# Minibinder design review: an Aerococcus MurR/RpiR regulator

The target is a MurR/RpiR family transcriptional regulator from Aerococcus, possibly a single domain of it.

Target sequence: MLLERLERKEGFTNSERQIADYILKNPTKIQNLTATELGSNSYTSKATVLRLCQKLDLSGYSDLRMTLIKEISEKDRLNQRRNGIYIIRIGGRKSERLKKCVMNIL

Starting binder: SSSEEEEEEDEDYEFLKKIFEGLLDQLKKLAKPSPETVSEFREIFKESGSFEEHVHILLVLYNLILYFKENQ

Predicted complex (target, then binder):
Amino acid sequence: MLLERLERKEGFTNSERQIADYILKNPTKIQNLTATELGSNSYTSKATVLRLCQKLDLSGYSDLRMTLIKEISEKDRLNQRRNGIYIIRIGGRKSERLKKCVMNIL
Amino acid sequence: SSSEEEEEEDEDYEFLKKIFEGLLDQLKKLAKPSPETVSEFREIFKESGSFEEHVHILLVLYNLILYFKENQ
């Protein structure tokens, strides 16, 4: 959904297109950029980034970053789907502490 | 500026923390985890340092919630 809207750029201004193109070219970098940094890197502004978030019906830049991570993770999950095991794979970037918590609940 | 970036990071944390607490409350109702397990989830979230790490913890909680909803 978000990735498709960024690709289509329907109703985007030129500045918003610049931000969308930067995100699509750099999806892993954007996950770790602040709104200020994204604005600078796309030759726009923090204010333009926030306006794009509103146009995309997101509550702010944190929502944009979270939604991107979620959609990328969902794409990876569909390509590597294994019922029940997916929960552990999503948490695999963290310590064994997180894995133990999951196991204690399951 | 450096101060502006710190404010954005604090806003990110508070945004994700709010979602984390909501998901954890849902999980408590569905799975009834031990108080020790709930505390450990909070400690892990508090100790994590990056936006990406926090989001991954949220996705873990979200998928646990889905698992327990499917198996009730």

Every structure and binding effect described here is inferred by computation, not observed in an experiment.

## 1. p.Val60Thr and p.Asn63Asp

In binder helix 3, Val60 rests against target Ile90 and Leu98, and Asn63 against target Tyr86 and Ile87. With both swaps, the design is expected to be a much stronger binder and becomes the incumbent, the best so far and the base for the next step.

Thr60 keeps Leu98, both new residues hydrogen-bond to the backbone of target Arg89, and Asp63 forms salt bridges with target Arg77 and Arg89. Short polar side chains probably suit this loop's available backbone and nearby positive charge.

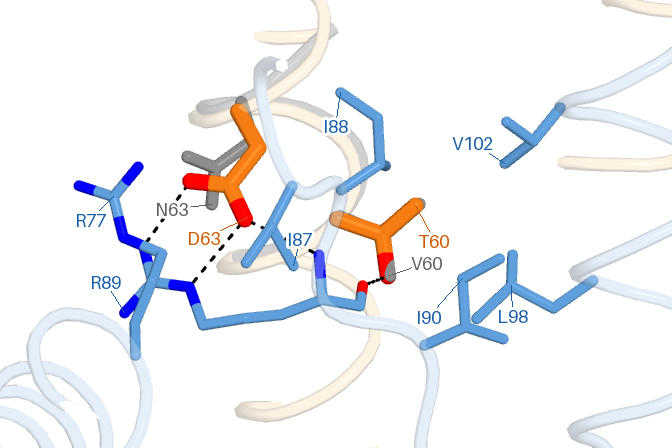
Binder swaps p.Asn63Asp and p.Val60Thr near target Arg77, Arg89 and Leu98, with old side chains gray, new ones orange and target residues blue. These views use one predicted model apiece and draw its polar contacts as dashes; some don't hold up in repeat predictions, and the text doesn't count them.

## 2. p.Leu27Phe, p.Glu40Arg and p.Ile44Met

Binder Leu27 touches target Ile105. In helix 2, Glu40 pairs with target Arg97 and touches Cys101, while Ile44 lies against target Lys94, Arg97 and Leu98. The modelled interaction gets weaker, so the incumbent stays.

Phe27 retains Ile105 and Met44 trades Lys94 for Cys101, but Arg40 only grazes the target. Replacing a salt bridge with a like charge is a plausible cost.

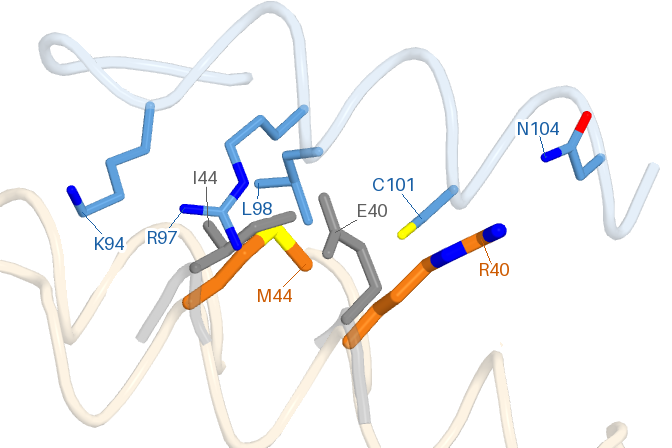
Swaps p.Ile44Met and p.Glu40Arg beside target Arg97, Leu98 and Cys101.

## 3. p.Phe51Lys, p.Leu59Val and p.Glu70Arg

In binder helix 3, Phe51 nestles among target Ser62, Arg65, Met66 and Ile69. Leu59 meets target Lys70 and Arg89, and Glu70 hydrogen-bonds to target Tyr86. The set is predicted to impair binding severely and is dropped.

No reliable bound arrangement emerges. Lysine would bring charge into a largely nonpolar site beside an arginine, though the other swaps may contribute.

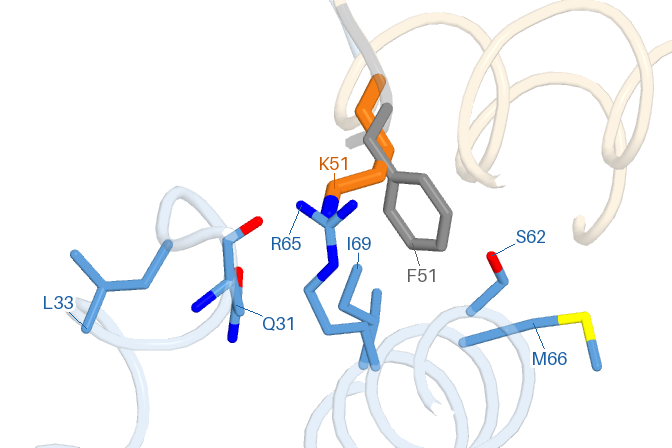
Swap p.Phe51Lys, laid onto the earlier design's pose, near target Arg65, Met66 and Ile69.

## 4. p.Glu8Gln, p.Phe51Tyr and p.Phe68Tyr

Glu8, in binder helix 1, hydrogen-bonds to target Ala35 and Thr36 and pairs with Lys46. Phe51 occupies its site by target Met66, and Phe68 covers target Ile105 and Leu106. This variant is expected to be a far weaker binder and is set aside.

Its placement is too uncertain to read contacts from. Either added hydroxyl could be costly to bury against nonpolar side chains.

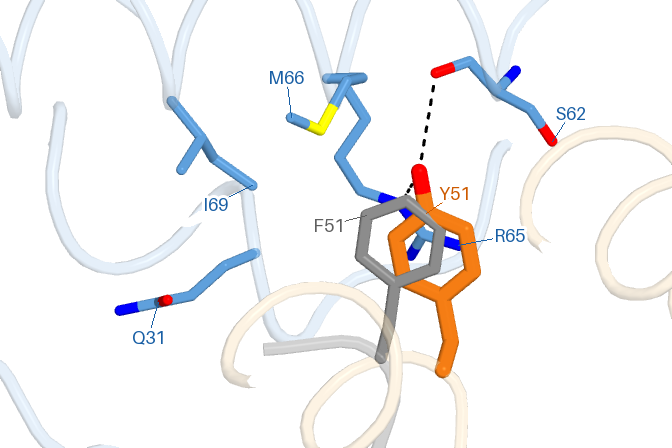
Swap p.Phe51Tyr with target Ser62, Arg65, Met66 and Ile69.

## 5. p.Glu43Leu and p.Leu66Phe

Both binder residues are peripheral: Glu43 skims target Arg97, and Leu66 skims target Tyr86. The swaps are predicted to diminish binding and are not kept.

Leu43 remains marginal, while Phe66 reaches target Arg77, Arg81 and Tyr86. Meanwhile, binder Phe51 and Val55 lose target Met66, so the new edge contacts may come at the expense of central ones.

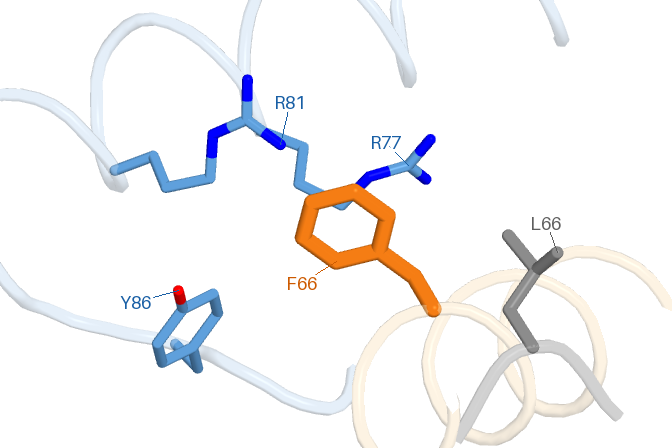
Swap p.Leu66Phe beside target Arg77, Arg81 and Tyr86.

## 6. p.Asp12Glu, p.Ile44Leu and p.Glu47Asp

Binder Asp12 hydrogen-bonds to target Ser62 and pairs with Arg65. Ile44 contacts target Lys94, Arg97 and Leu98, and Glu47 pairs with Arg97. The modelled interaction gets much weaker, leaving the incumbent in place.

Both salt bridges survive, but Glu12 loses the Ser62 hydrogen bond, Leu44 loses Lys94, and binder Glu8 loses its bonds to target Ala35 and Thr36. Side-chain length and shape seem to matter even when charge is conserved.

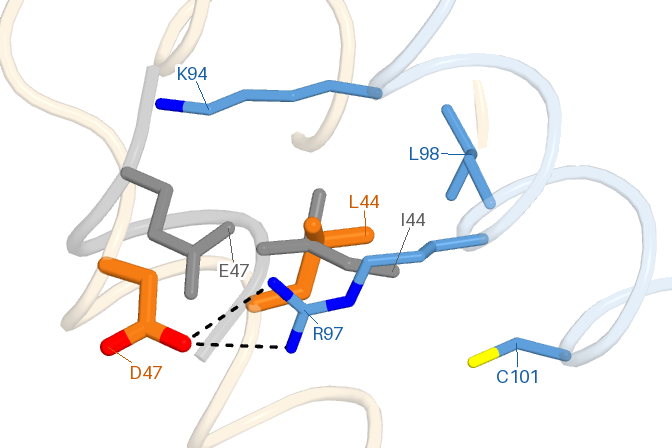
Swaps p.Ile44Leu and p.Glu47Asp near target Lys94, Arg97 and Leu98.

## 7. p.Glu43Asp, p.Phe51Thr and p.Leu59Asp

Binder Glu43 hardly reaches target Arg97, whereas Phe51 sits against target Met66 and Ile69, and Leu59 against Lys70 and Arg89. The combination is predicted to be very damaging and is discarded.

The model finds no dependable pose. Two hydrophobic side chains become small and polar, probably removing much of helix 3's packing.

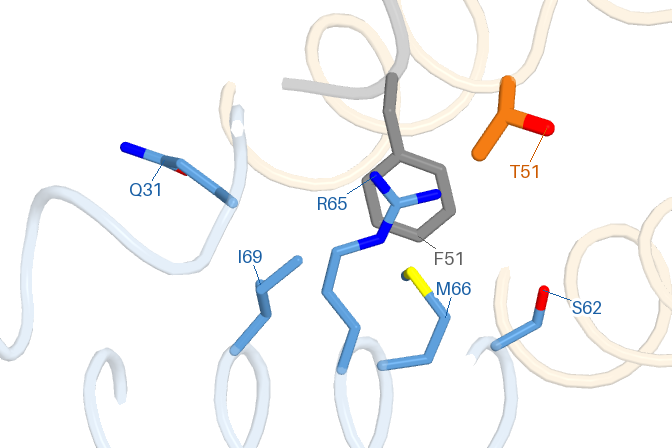
Swap p.Phe51Thr with target Arg65, Met66 and Ile69.

## 8. p.Phe15Lys and p.Ile44Asp

Phe15, in binder helix 1, lies across target Ser62, Asp63 and Met66. Ile44 touches target Lys94, Arg97 and Leu98. Binding is predicted to be sharply impaired, and the incumbent stands.

The complex cannot be placed with confidence. Although each new charge could have an opposite charge nearby, that probably cannot replace nonpolar contact with Met66 and Leu98.

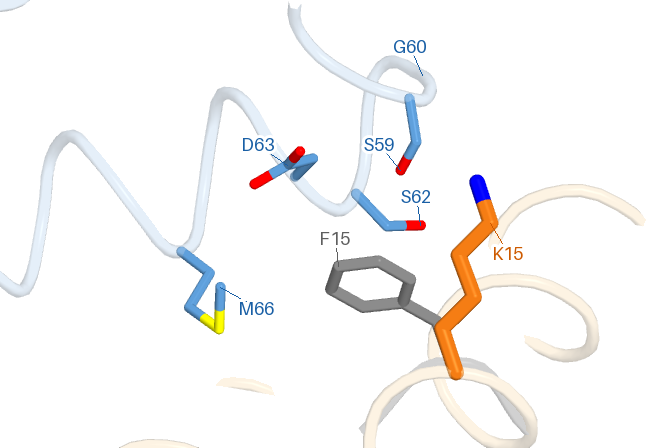
Swap p.Phe15Lys, laid onto the earlier design's pose, near target Ser62, Asp63 and Met66.

## 9. p.Gly49Asp and p.Glu52Leu

Gly49, in the binder loop before helix 3, has no consistent target partner, and Glu52 only brushes target Gln31, Asn32 and Ile69. The pair is predicted to boost binding and forms the new incumbent.

Asp49 makes a salt bridge with target Arg93, and Leu52 settles against Ile69. Either could help, since each matches its neighbour's chemistry where little contact existed.

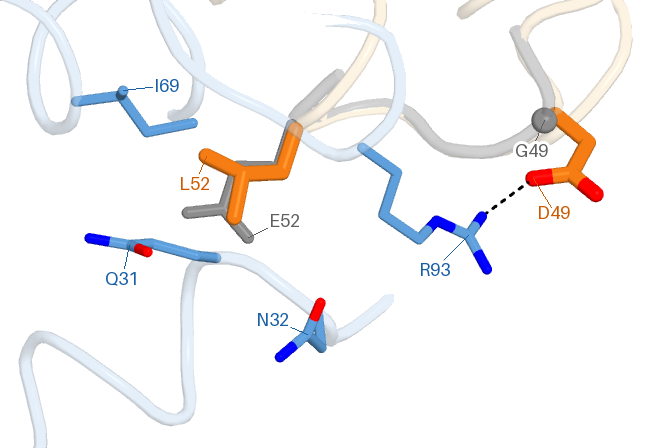
Swaps p.Glu52Leu and p.Gly49Asp near target Ile69 and Arg93.

## 10. p.Glu8Asp and p.Asp63Ser

Binder Glu8 hydrogen-bonds to target Ala35 and Thr36 and pairs with Lys46. Asp63 bridges target Arg77 and Arg89 and bonds to the latter's backbone. The result is expected to be a much weaker binder and is not adopted.

Asp8 holds only the Lys46 salt bridge, and Ser63 merely touches target Ile85. Shorter reach at one site and lost charge at the other probably undo both polar networks.

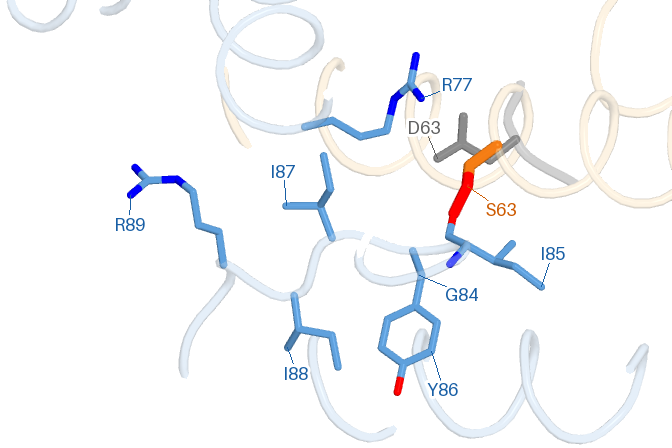
Swap p.Asp63Ser with target Arg77, Ile85 and Arg89.

## 11. p.Leu59Met and p.Tyr67Lys

Binder Leu59 leans on target Lys70 and Arg89, and Tyr67 on target Tyr86 and Leu106. The modelled interaction gets weaker, so neither swap is retained.

Met59 keeps only Lys70, and Lys67 scarcely reaches Leu106. Reduced packing along helix 3 is a likely cause, and binder Asp49 also loses its salt bridge to target Arg93.

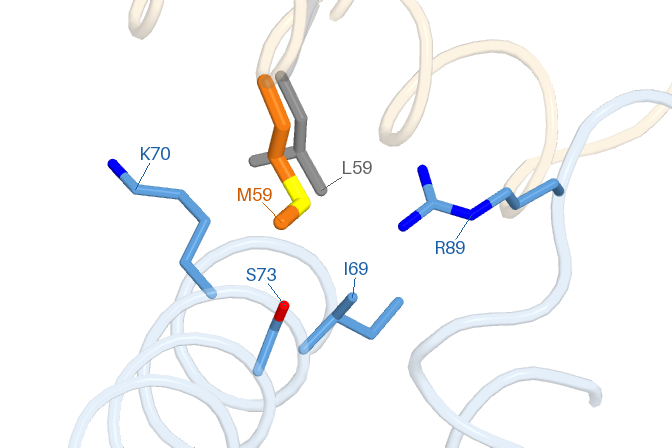
Swap p.Leu59Met near target Lys70 and Arg89.

## 12. p.Phe51Met and p.Leu59Asn

Binder Phe51 contacts target Ser62, Arg65, Met66 and Ile69, with Leu59 further along against Lys70 and Arg89. These swaps are predicted to diminish binding greatly and are dropped.

No trustworthy pose results. Methionine is hydrophobic but may lack the ring's broad, rigid face, though the polar Asn59 could equally be responsible.

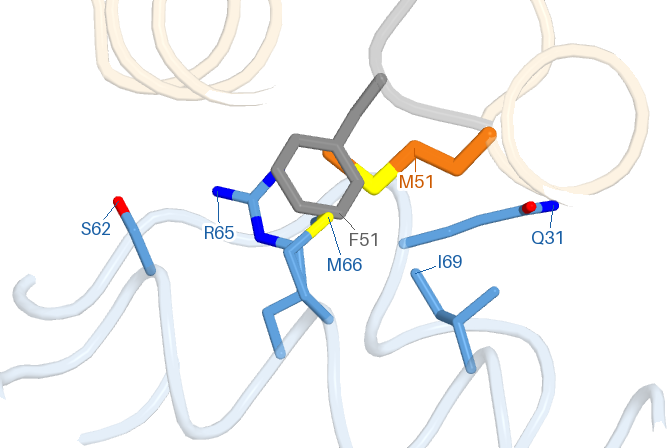
Swap p.Phe51Met with target Arg65, Met66 and Ile69.

## 13. p.Glu11Lys, p.Glu47Gln and p.Leu64Phe

Binder Glu11 grazes target Ser62, Glu47 pairs with target Arg97, and Leu64 fits among target Ile88, Val102 and Leu106. Together the swaps are predicted to be highly damaging, and the incumbent remains.

Lys11 stays peripheral, and Gln47 replaces the salt bridge with hydrogen bonds. Phe64 exchanges Ile88 for target Tyr86 and Ile105. Lost charge pairing or added bulk may be at fault, but the contacts do not clearly explain so large a drop.

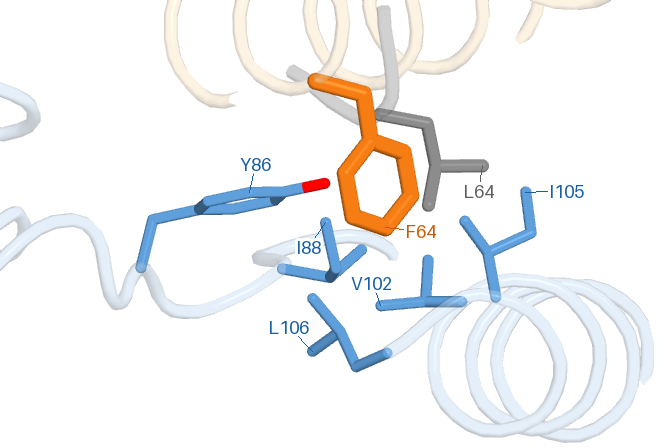
Swap p.Leu64Phe among target Tyr86, Ile88, Val102, Ile105 and Leu106.

## 14. p.Glu5Arg, p.His56Ser and p.Leu66Arg

Binder Glu5 sits near the like-charged target Glu37. His56 rests on target Gly91 and Gly92, and Leu66 on target Tyr86. The trio is predicted to improve binding and is carried forward as the incumbent.

Arg5 pairs with Glu37, touches target Thr34 and bonds to the backbone of target Asn32, while Ser56 meets target Ile88. Turning repulsion into attraction plausibly helps, even though Arg66 lands near target Arg77 and binder Asp49 loses its salt bridge.

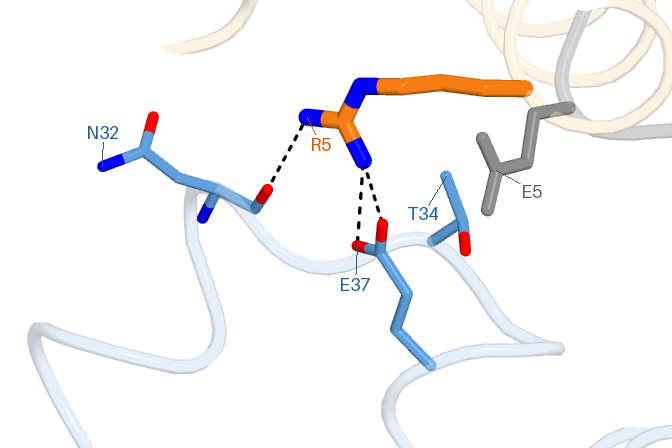
Swap p.Glu5Arg beside target Asn32, Thr34 and Glu37.

## 15. p.Glu8Gln, p.Ile19Lys and p.Leu23Ala

In binder helix 1, Glu8 bonds to target Ala35 and Thr36 and pairs with Lys46. Ile19 touches target Met66, while Leu23 has no lasting target contact. This design is expected to be a stronger binder and takes over as the incumbent.

Gln8 keeps the Ala35 backbone bond and gains target Tyr61, but gives up Thr36 and Lys46. Neither Lys19 nor Ala23 engages the target, and contacts with target Ile105 reshuffle, so the gain has no obvious source. Gln8 also appeared in step 4, which suggests that the tyrosines, or the different background, drove that predicted loss.

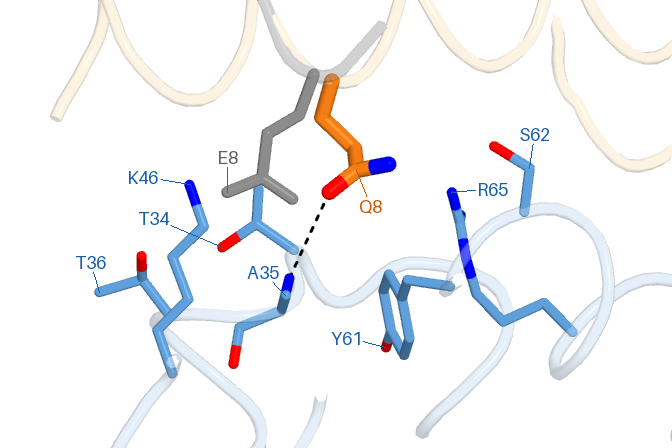
Swap p.Glu8Gln near target Ala35, Thr36, Lys46 and Tyr61.

## 16. p.Phe15Thr, p.Asp49Tyr and p.Phe51Lys

Binder Phe15 and Phe51 flank target Met66, the first also touching Ser62 and Asp63, the second Arg65 and Ile69. Asp49 now only skims target Lys94. The modelled interaction gets far weaker, and the incumbent holds.

Thr15 and Lys51 both disengage, Tyr49 stays marginal, and binder Gln8 loses its backbone bond. Removing both rings probably dismantles the hydrophobic cluster around Met66.

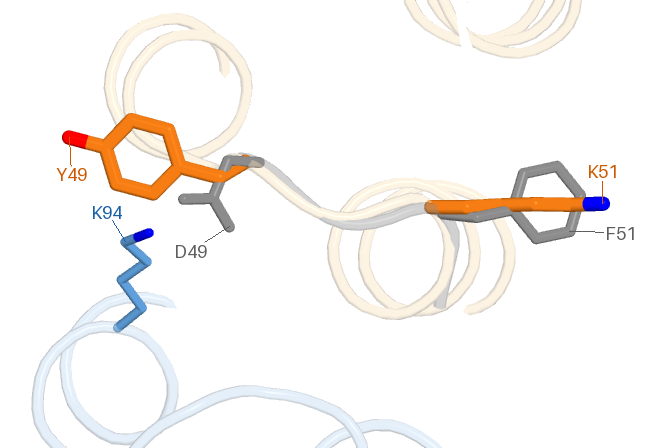
Swaps p.Phe51Lys and p.Asp49Tyr with target Lys94, the old binder laid onto the new pose.

## 17. p.Phe51Leu, p.Leu58Lys and p.Leu59Val

Binder Phe51 contacts target Arg65, Met66 and Ile69, Leu58 brushes Met66, and Leu59 touches target Lys70. The swaps are predicted to impair binding heavily and are set aside.

Leu51 gains target Gln31 but loses Met66, which Lys58 now touches. Val59 keeps Lys70 and adds target Ile88, while binder Leu52 loses Ile69. A smaller hydrophobe at 51 may underfill the site.

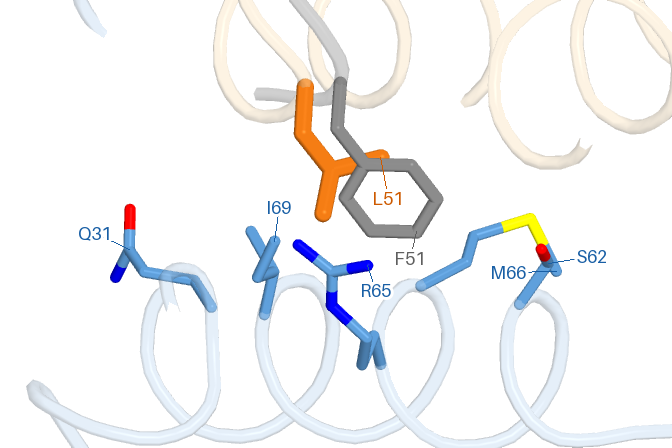
Swap p.Phe51Leu with target Gln31, Arg65, Met66 and Ile69.

## 18. p.Phe15His and p.Leu52Gln

Binder Phe15 spans target Ser62, Asp63 and Met66, and Leu52 rests on target Ile69. The variant is expected to be a weaker binder and is not kept.

His15 retains Ser62 and Asp63 but loses Met66, and Gln52 leaves Ile69 to hydrogen-bond with target Asn32. One new polar bond apparently fails to repay the lost hydrophobic packing.

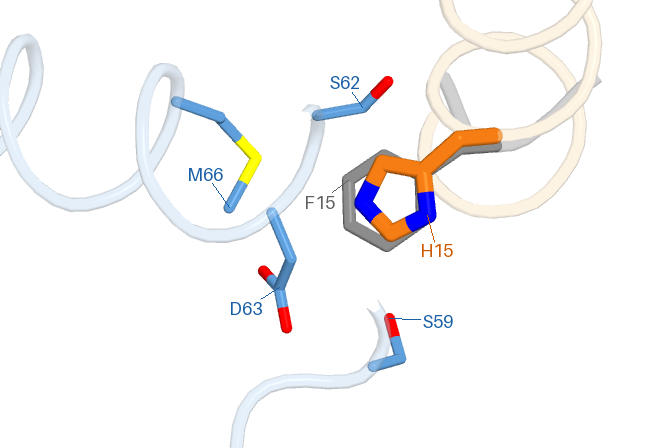
Swap p.Phe15His near target Ser62, Asp63 and Met66.

## 19. p.Phe51Val, p.Leu52Met and p.Arg66Asn

Binder Phe51 lies against target Arg65, Met66 and Ile69, with Leu52 also on Ile69. Arg66, though close to target Arg77, now pairs with target Glu74. The set is predicted to be strongly damaging, so the incumbent is unchanged.

Met52 keeps Ile69 and adds target Gln31, but Val51 makes only glancing contact and Asn66 detaches. The vacated phenylalanine site and lost salt bridge are both plausible causes.

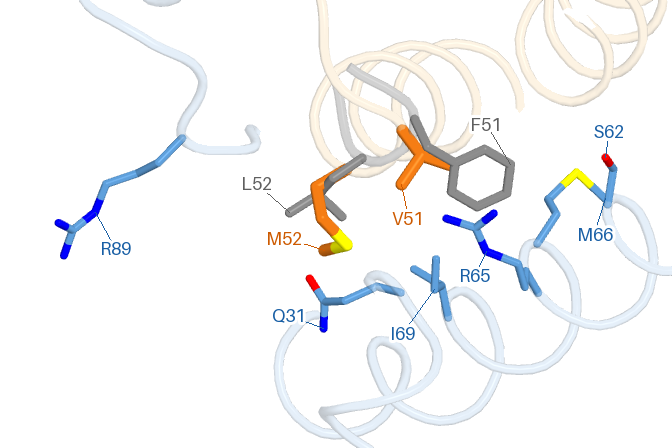
Swaps p.Phe51Val and p.Leu52Met near target Gln31, Arg65, Met66 and Ile69.

## The final design and what the target wants

The best design overall comes from step 15 and carries the swaps of steps 1, 9, 14 and 15. Its interface is modelled with confidence, and it is expected to be a much stronger binder than the start.

Final binder: SSSEREEQEDEDYEFLKKKFEGALDQLKKLAKPSPETVSEFREIFKESDSFLEHVSILLTLYDLIRYFKENQ

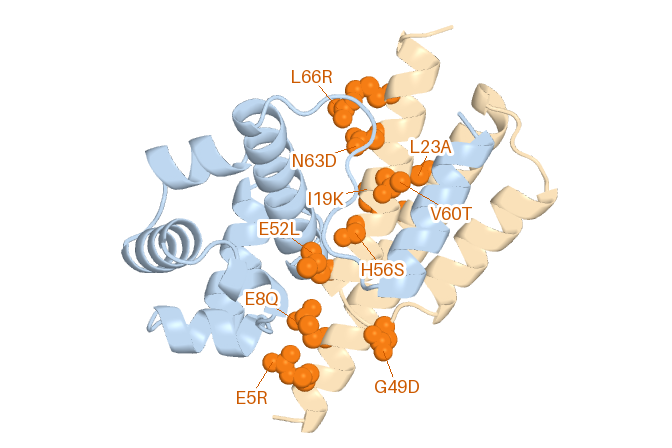
The final complex, with the target pale blue, the binder pale orange and side chains that differ from the start as orange spheres.

Swaps always came in groups, so these preferences are inferences. The predictions favor a hydrophobic cluster over target Met66 and Ile69, built from binder Phe15, Phe51, Leu52 and Val55. Every variant replacing Phe51, even with tyrosine, methionine or leucine, is predicted to bind far more weakly. Variants replacing Phe15 or Leu59 also all lose ground. At the second nonpolar patch, target Leu98, Val102, Ile105 and Leu106, the predictions favor keeping binder Ile44, Leu64, Tyr67 and Phe68.

Around these patches they favor matched charges: binder Asp12 with target Arg65, Glu40 and Glu47 with target Arg97, Asp63 with target Arg77, and Arg5 with target Glu37. Small polar residues at binder 56, 60 and 63 appear to suit the target's Ile85 to Gly91 loop, and binder 8 seems to need glutamine or glutamate to reach the backbone of target Ala35.

The predictions argue against shrinking the hydrophobic anchors or making them polar, removing the acids that face target arginines, and adding edge bulk that disturbs the packing around target Met66.